Student: How does a binder cover a helical surface where acidic side chains lie right beside leucine, tryptophan and tyrosine? The target is an RNase III domain-containing protein from leotiomyceta.

Target sequence: MTERSVETILKYHFSNHELLEEALLAAGASVSSKDIQGDAKGNKRLALLGDSVLQEAVLEPWYNSKESTEEGHNRVKSLCGNKRLKEIAQRSGISDFIAKNPCQEGQVPQETAASTVEALVGAVYIDCGEDISKVHQVLEAIDFFKE

Starting minibinder, 63 residues: MSEEEIEEEAREFRKILKEAYEDVVKAGESDASEEEYYDHLKFYLVLVRLYLRIMRERRRARS

Modelled complex:
């Protein structure tokens, strides 16, 4: 049994581990600590990509179910919102691996937790060669669609 | 899937896209918040991306 890690949580092994490290980097963390390397903007660019990829992955089952456009919009609002993504980060254990400003104490801020989930989705998408089926596998691994 | 079945799916998907686009237009013409407008716009754009990918996958599976 391997030790707990983000790759174990996602059931996905990165070919480019720099993508994983970038996805886990909270904005500002590298500015406030020399022990944390990376861009001062952290995972923000990966999170922008991941937000789009995640919404597409959420909408594909909706398309196959032939539900209304209103229902599709409601699925995106309920599943891809920052509150929901923070809940996913917490219950999956992803929150424990975020590289953040060491002066922050307590729970990870909602926006930071949500951005990390999105950034991990973006990182997987890039690393696997833009294969949405791998994103679906990761979402299943973290029980994304379970309440 | 036959070419005709793929084209029928494409036509049905484009009806969905048209409906989503009309929602963007309605939000832009109303007192809707800027956030609500961009939510509709993003939804439409993601659907366009999904459409293009699904149709590409259908056609590749045929060949």
């Amino acid at each position: 049994m391997t030790e707990r890690s983000v790759e174990t949580i996602l059931k996905y092994h990165f070919s480019n581990h720099e993508l994983l490290e970038e996805a886990l980097l909270a904005a500002g963390a590298s500015v406030s600590s020399k022990d944390i390397q990376g861009d001062a903007k952290g995972n923000k660019r990966l999170a922008l990509l991941g937000d789009s990829v995640l919404q597409e992955a959420v909408l594909e089952p909706w398309y196959n179910s032939k539900e209304s456009t209103e229902e599709g919009h409601n699925r995106v609002k309920s599943l891809c919102g920052n509150k929901r993504l923070k809940e996913i980060a917490q219950r999956s254990g992803i929150s424990d691996f975020i590289a953040k400003n060491p002066c922050q104490e307590g729970q990870v801020p909602q926006e930071t937790a949500a951005s990390t989930v999105e950034a991990l989705v973006g990182a997987v998408y890039i690393d696997c060669g833009e294969d949405i089926s791998k994103v679906h596998q990761v979402l299943e691994a973290i029980d994304f669609f379970k309440e | 899937m036959s070419e005709e079945e793929i084209e029928e799916e494409a036509r049905e998907f484009r009806k969905i896209l048209k409906e989503a686009y009309e929602d963007v237009v309605k939000a832009g013409e109303s007192d809707a918040s800027e956030e609500e407008y961009y939510d509709h716009l993003k939804f439409y754009l993601v659907l366009v991306r999904l459409y293009l990918r699904i149709m590409r996958e259908r056609r590749r599976a045929r060949s």

Tutor: It has to bury nonpolar groups without stranding charges away from water. Every structure and outcome here is predicted, and none is measured. The binder's first helix touches target Tyr63 and Thr69, while its second lies along both the acids and the nonpolar patch. Each round alters the baseline, the best binder so far, and substitutions carry forward only when the variant beats it.

Student: Do proline in place of Phe13, glutamate in place of Lys42 and isoleucine in place of Arg53 make a weaker binder?

Tutor: Yes, far weaker in the prediction, with no reliable placement on the target. Phe13 rested on target Tyr63, Lys42 paired with target Asp51, and Arg53 with target Glu56 and Glu60. Lost charge pairing and a proline-distorted helix could both contribute.

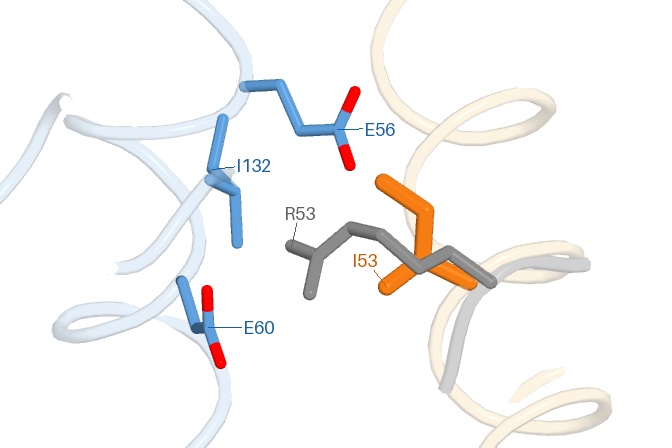
Isoleucine in place of Arg53, overlaid on the earlier pose, with the old side chain gray, the new one orange, and target Glu56, Glu60 and Ile132 blue. Only one of the repeated predictions is pictured each time, with dashes for its possible hydrogen bonds; the discussion ignores those that don't recur across predictions.

Student: Any binding penalty from histidine in place of Asp39 and asparagine in place of Leu50?

Tutor: Yes, a large predicted penalty, and the binder's position becomes uncertain. Asp39 only grazed target His73, whereas Leu50 lay against target Glu56, Leu59 and Glu60. A polar amide probably suits that spot poorly, since even glutamates offer nonpolar stems for packing.

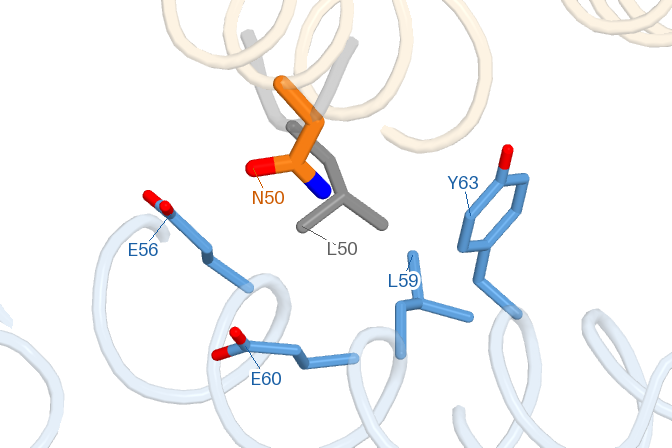
Asparagine in place of Leu50, near target Glu56, Leu59, Glu60 and Tyr63.

Student: With glutamate in place of Asp23, isoleucine in place of Phe43 and alanine in place of Leu47, is binding stronger or weaker than the baseline's?

Tutor: Much weaker, as modelled, with no dependable complex. Phe43 spanned target Leu59, Thr69, Gly72 and His73, and Leu47 met target Trp62. Shrinking both plausibly costs more than altering Asp23, which hardly reached the target.

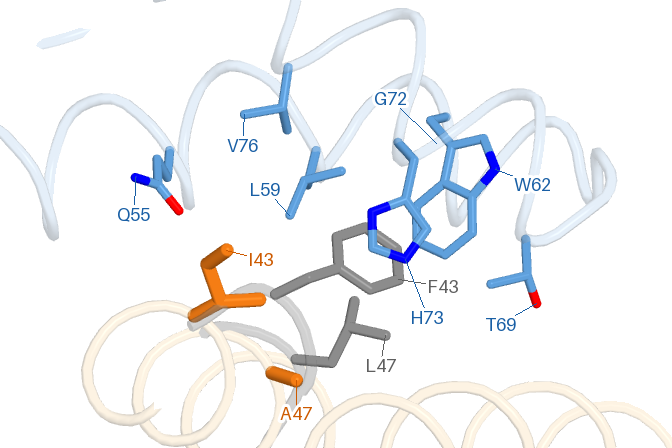
Isoleucine in place of Phe43 and alanine in place of Leu47, near target Leu59, Trp62, Gly72 and His73.

Student: Assume alanine in place of Asp39 and serine in place of Val46. Is binding predicted to drop?

Tutor: Yes, it is predicted to drop. Val46 fitted against target Gln55, Glu56 and Leu59; serine instead hydrogen-bonds to that glutamine. Ala39 remains marginal, and binder Leu47 gains contact with target Leu59. The new interactions apparently cannot repay the lost valine packing.

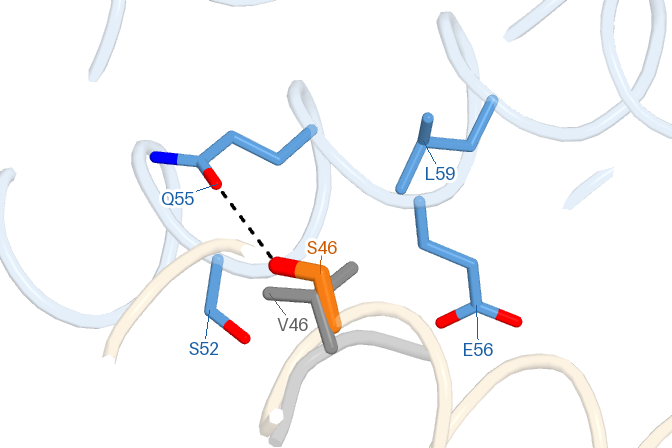
Serine in place of Val46, near target Ser52, Gln55, Glu56 and Leu59.

Student: Should I expect valine in place of Asp39 and histidine in place of Leu50 to leave binding intact, or change it?

Tutor: Expect a large change for the worse, without a trustworthy bound structure. A polar ring may fit badly where leucine met target Leu59. Position 39 changes again too, so blaming position 50 remains an inference.

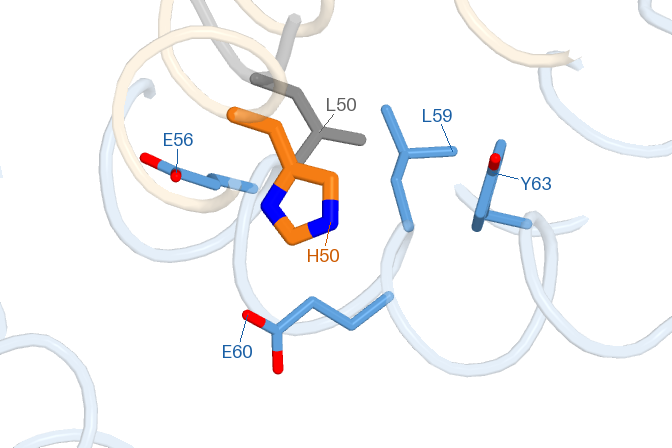
Histidine in place of Leu50, near target Glu56, Leu59 and Glu60.

Student: Do asparagine in place of Glu9, tyrosine in place of Phe13 and alanine in place of Val46 tend to improve or spoil binding?

Tutor: They spoil predicted binding badly, and no clear arrangement emerges. Glu9 hydrogen-bonded to target Tyr63, and Phe13 leaned on the same residue. Disturbing these while trimming Val46 may loosen both helices at once.

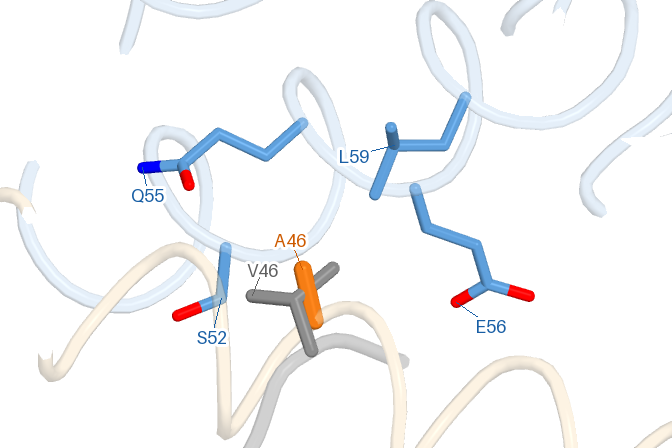
Alanine in place of Val46, near target Gln55, Glu56 and Leu59.

Student: Do serine in place of Lys42, phenylalanine in place of Leu50 and glutamine in place of Arg53 weaken binding?

Tutor: Yes, greatly, according to the prediction, which cannot place the binder securely. Neutral residues cannot keep the salt bridges to target Asp51, Glu56 and Glu60. Phenylalanine is nonpolar but may be too bulky for leucine's space.

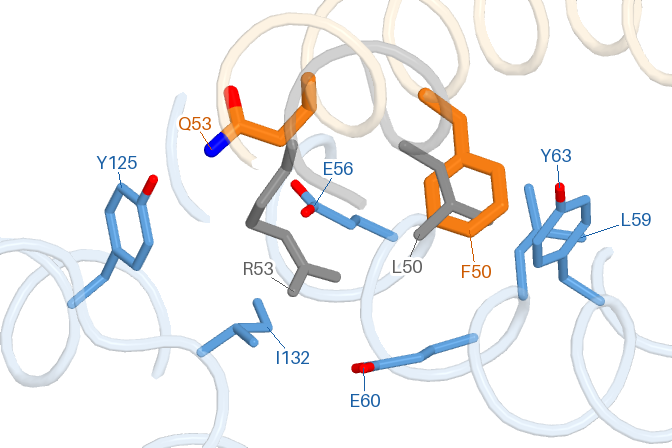
Phenylalanine in place of Leu50 and glutamine in place of Arg53, near target Glu56, Leu59, Glu60 and Ile132.

Student: Any penalty from lysine in place of Glu9 and arginine in place of Glu19?

Tutor: Yes, a heavy computed penalty, with the docking left unresolved. These glutamates hydrogen-bonded to target Tyr63 and Thr69, respectively. Carboxylates can accept hydrogen bonds from hydroxyls, while these positive side chains cannot, which may explain the loss.

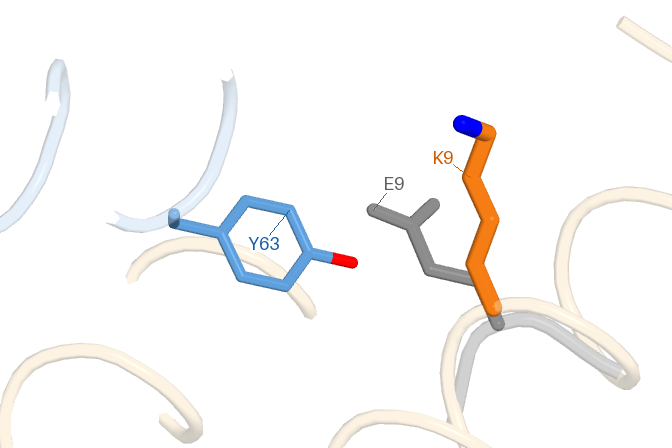
Lysine in place of Glu9, near target Tyr63.

Student: Is the variant with glutamine in place of Met1 and arginine in place of Lys26 a stronger or weaker binder?

Tutor: Stronger, by prediction, and it becomes the baseline. Neither position, in a loop and the first helix respectively, touches the target steadily before or after. Binder Val46 even loses contact with target Leu59. The contacts do not explain this gain.

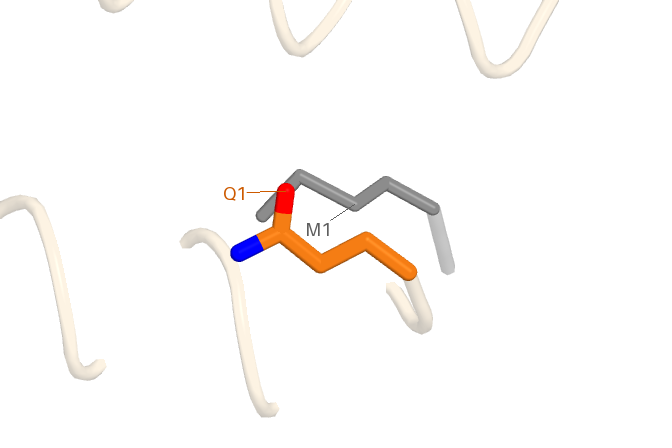
Glutamine in place of Met1, with no target residue close enough to draw.

Student: Assume isoleucine in place of Phe13 and aspartate in place of Glu19. Is binding predicted to drop?

Tutor: Yes, it is predicted to fall sharply, leaving no credible bound geometry. Isoleucine lacks the ring that met target Tyr63 in the starting design, and aspartate may be too short to reach target Thr69. Either could be responsible.

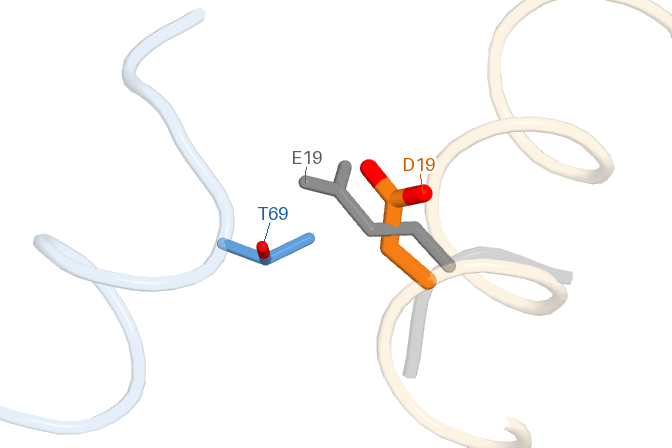
Aspartate in place of Glu19, near target Thr69.

Student: Should leucine in place of Asp39, isoleucine in place of Phe43 and methionine in place of Leu50 leave binding intact, or change it?

Tutor: They change modelled binding for the worse. Leu39 newly reaches target His73 and Lys77, and Met50 keeps leucine's partners while adding target Tyr63. Ile43 retains target His73 but trades target Leu59 and Gly72 for Val76. Added contacts need not mean a better fit: losing the flat ring or introducing a flexible methionine may outweigh them.

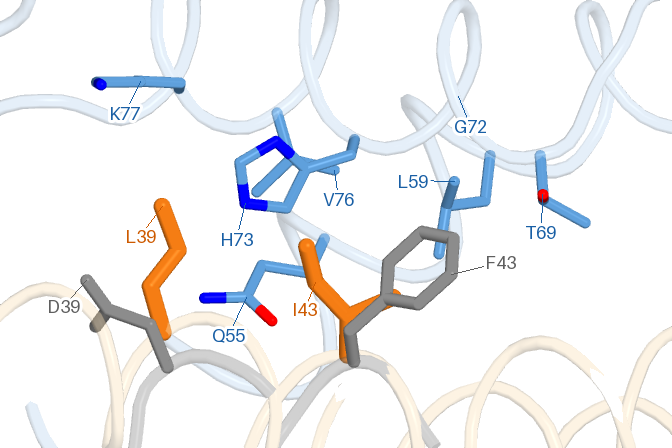
Isoleucine in place of Phe43 and leucine in place of Asp39, near target Leu59, His73, Val76 and Lys77.

Student: Can you tell me whether arginine in place of His40 and methionine in place of Lys42 tend to improve or spoil binding?

Tutor: They improve predicted binding, and both join the baseline. Arg40 preserves histidine's packing and hydrogen bond with target His73 and adds a salt bridge to target Glu70. Met42 gives up the bridge to target Asp51 and rests on target Ser52. Binder Ile16 also reaches target Trp62. Neither substitution can claim the gain alone, but the Lys42 bridge appears dispensable.

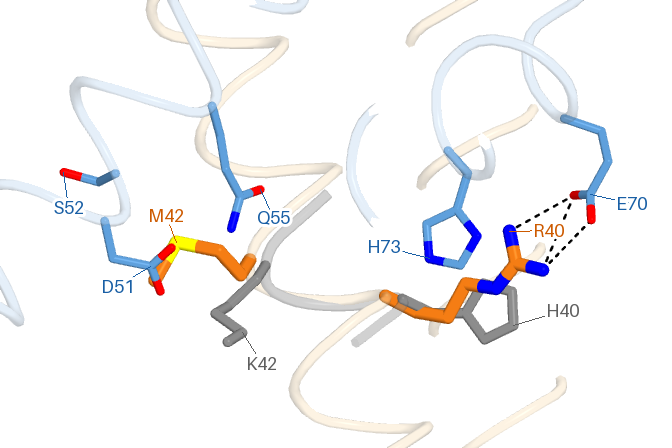
Arginine in place of His40 and methionine in place of Lys42, near target Asp51, Ser52, Glu70 and His73.

Student: Do aspartate in place of Glu9 and arginine in place of Leu47 make a weaker binder?

Tutor: Yes, far weaker as computed, with no convincing fit. Leu47 sat against target Leu59 and Trp62, where burying a charge is probably costly. The shorter Asp9 may also miss the hydrogen bond to target Tyr63.

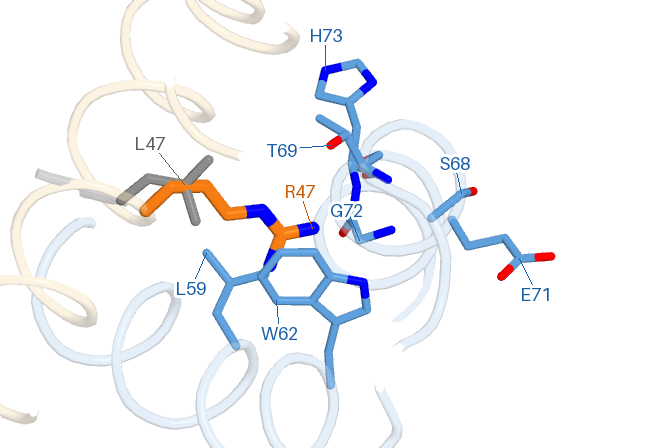
Arginine in place of Leu47, overlaid on the earlier pose near target Leu59, Trp62 and Thr69.

Student: Any penalty from arginine in place of Glu9, valine in place of Phe43 and lysine in place of Leu47?

Tutor: Yes, a severe one is predicted, and the new contacts cannot be read reliably. This round shrinks the side chain covering target Gly72 and His73, brings charge toward target Trp62, and reverses the charge facing target Tyr63. All three could hurt.

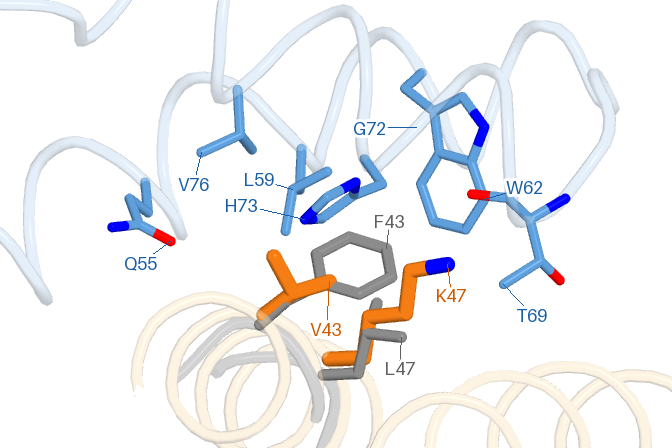
Valine in place of Phe43 and lysine in place of Leu47, overlaid on the earlier pose near target Leu59, Trp62 and His73.

Student: With glutamate in place of Ala20 and methionine in place of Arg40, is binding stronger or weaker?

Tutor: Weaker, in the model. Ala20 only brushed target Thr69, and Glu20 now hydrogen-bonds to target His73. But Met40 has no steady partner, whereas arginine held target Glu70 and His73, and binder Glu19 loses its hydrogen bond to target Thr69. Those losses seem to dominate.

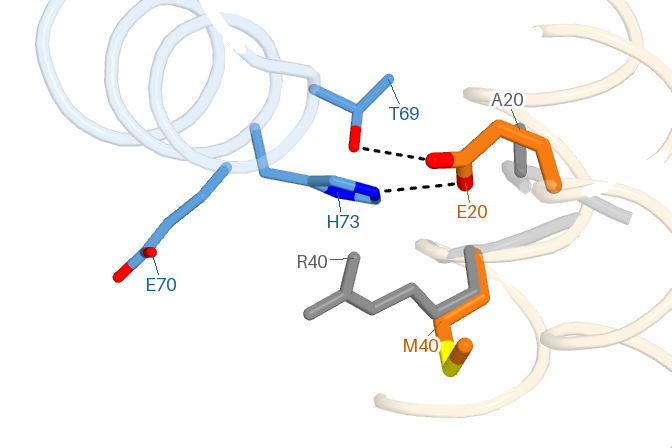
Methionine in place of Arg40 and glutamate in place of Ala20, near target Thr69, Glu70 and His73.

Student: Assume tyrosine in place of Arg40, leucine in place of Ile54 and alanine in place of Arg62. Is binding predicted to drop?

Tutor: No, it is predicted to rise, and all three enter the baseline. Tyr40 lies against target His73 without arginine's salt bridge or hydrogen bond. Leu54 keeps isoleucine's contact with target Tyr63, and binder position 62 has no steady contact either way. Binder Ile16 shifts from target Trp62 to Tyr63, and binder Asp23 no longer sits close to target Glu70. Better packing or less repulsion might account for the gain.

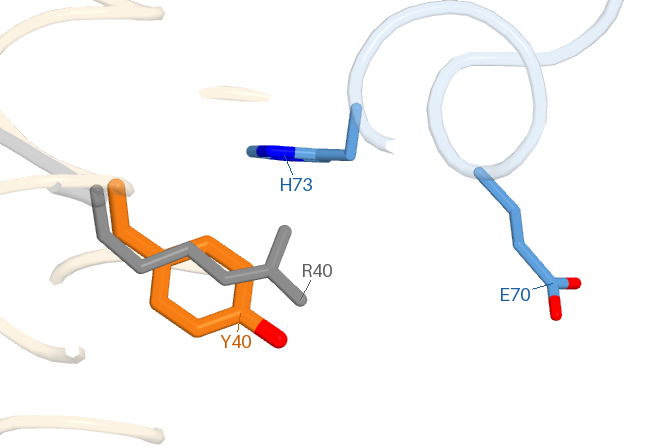
Tyrosine in place of Arg40, near target Glu70 and His73.

Student: Should I expect histidine in place of Tyr40 and lysine in place of Met42 to leave binding intact, or change it?

Tutor: Expect a change for the worse, so the baseline stands. His40 still meets target His73. Where methionine made only glancing contact, Lys42 restores the bridge to target Asp51 and touches target Gln55. Perhaps tyrosine's larger ring packs better, or the bridge fails to repay the cost of shedding water.

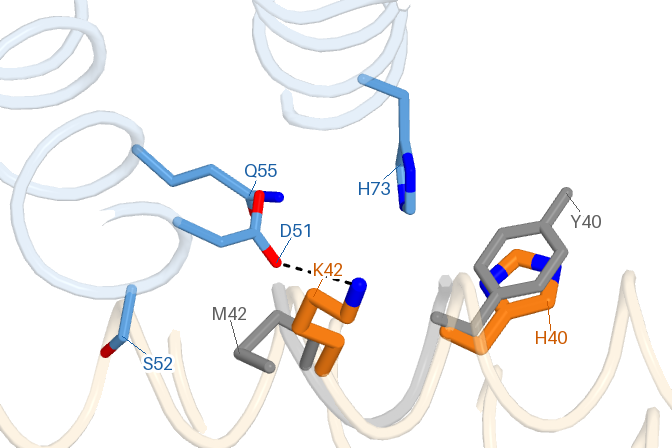
Lysine in place of Met42 and histidine in place of Tyr40, near target Asp51, Gln55 and His73.

Student: Which design comes out best overall?

Tutor: The one carrying Gln1, Arg26, Tyr40, Met42, Leu54 and Ala62. It is predicted to bind far better than the start, with a confidently modelled interface.

Final sequence: QSEEEIEEEAREFRKILKEAYEDVVRAGESDASEEEYYDYLMFYLVLVRLYLRLMRERRRAAS

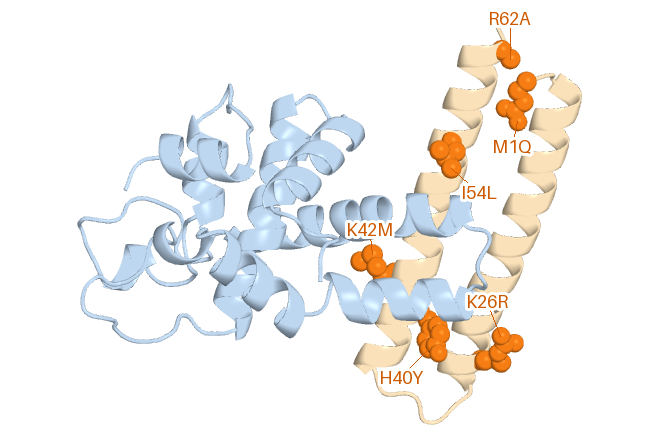
The whole final complex, with the target pale blue, the binder pale orange, and side chains that differ from the start as orange spheres.

Student: What does this target want from a binder?

Tutor: The predictions favor a nonpolar strip on the binder's second helix: aromatic Phe43 over target Leu59, Gly72 and His73, compact Val46 against target Gln55 and Glu56, Leu47 on target Trp62, and Leu50 on target Leu59. Beside it they favor positive charge, with binder Arg49 and Arg53 pairing with target Glu56, and Arg53 also with target Glu60.

Around target Tyr63, the favored binder supplies a hydrogen-bond acceptor, Glu9, and nonpolar Phe13, Ile16 and Leu54. Binder position 40 does best with a side chain that lies against target His73, such as tyrosine, while position 42 needs no charge.

The predictions disfavor shrinking the strip, putting polar or charged groups into it, removing the Arg53 charge, or placing proline in a helix. Because every round combines substitutions, each single-position preference remains an inference.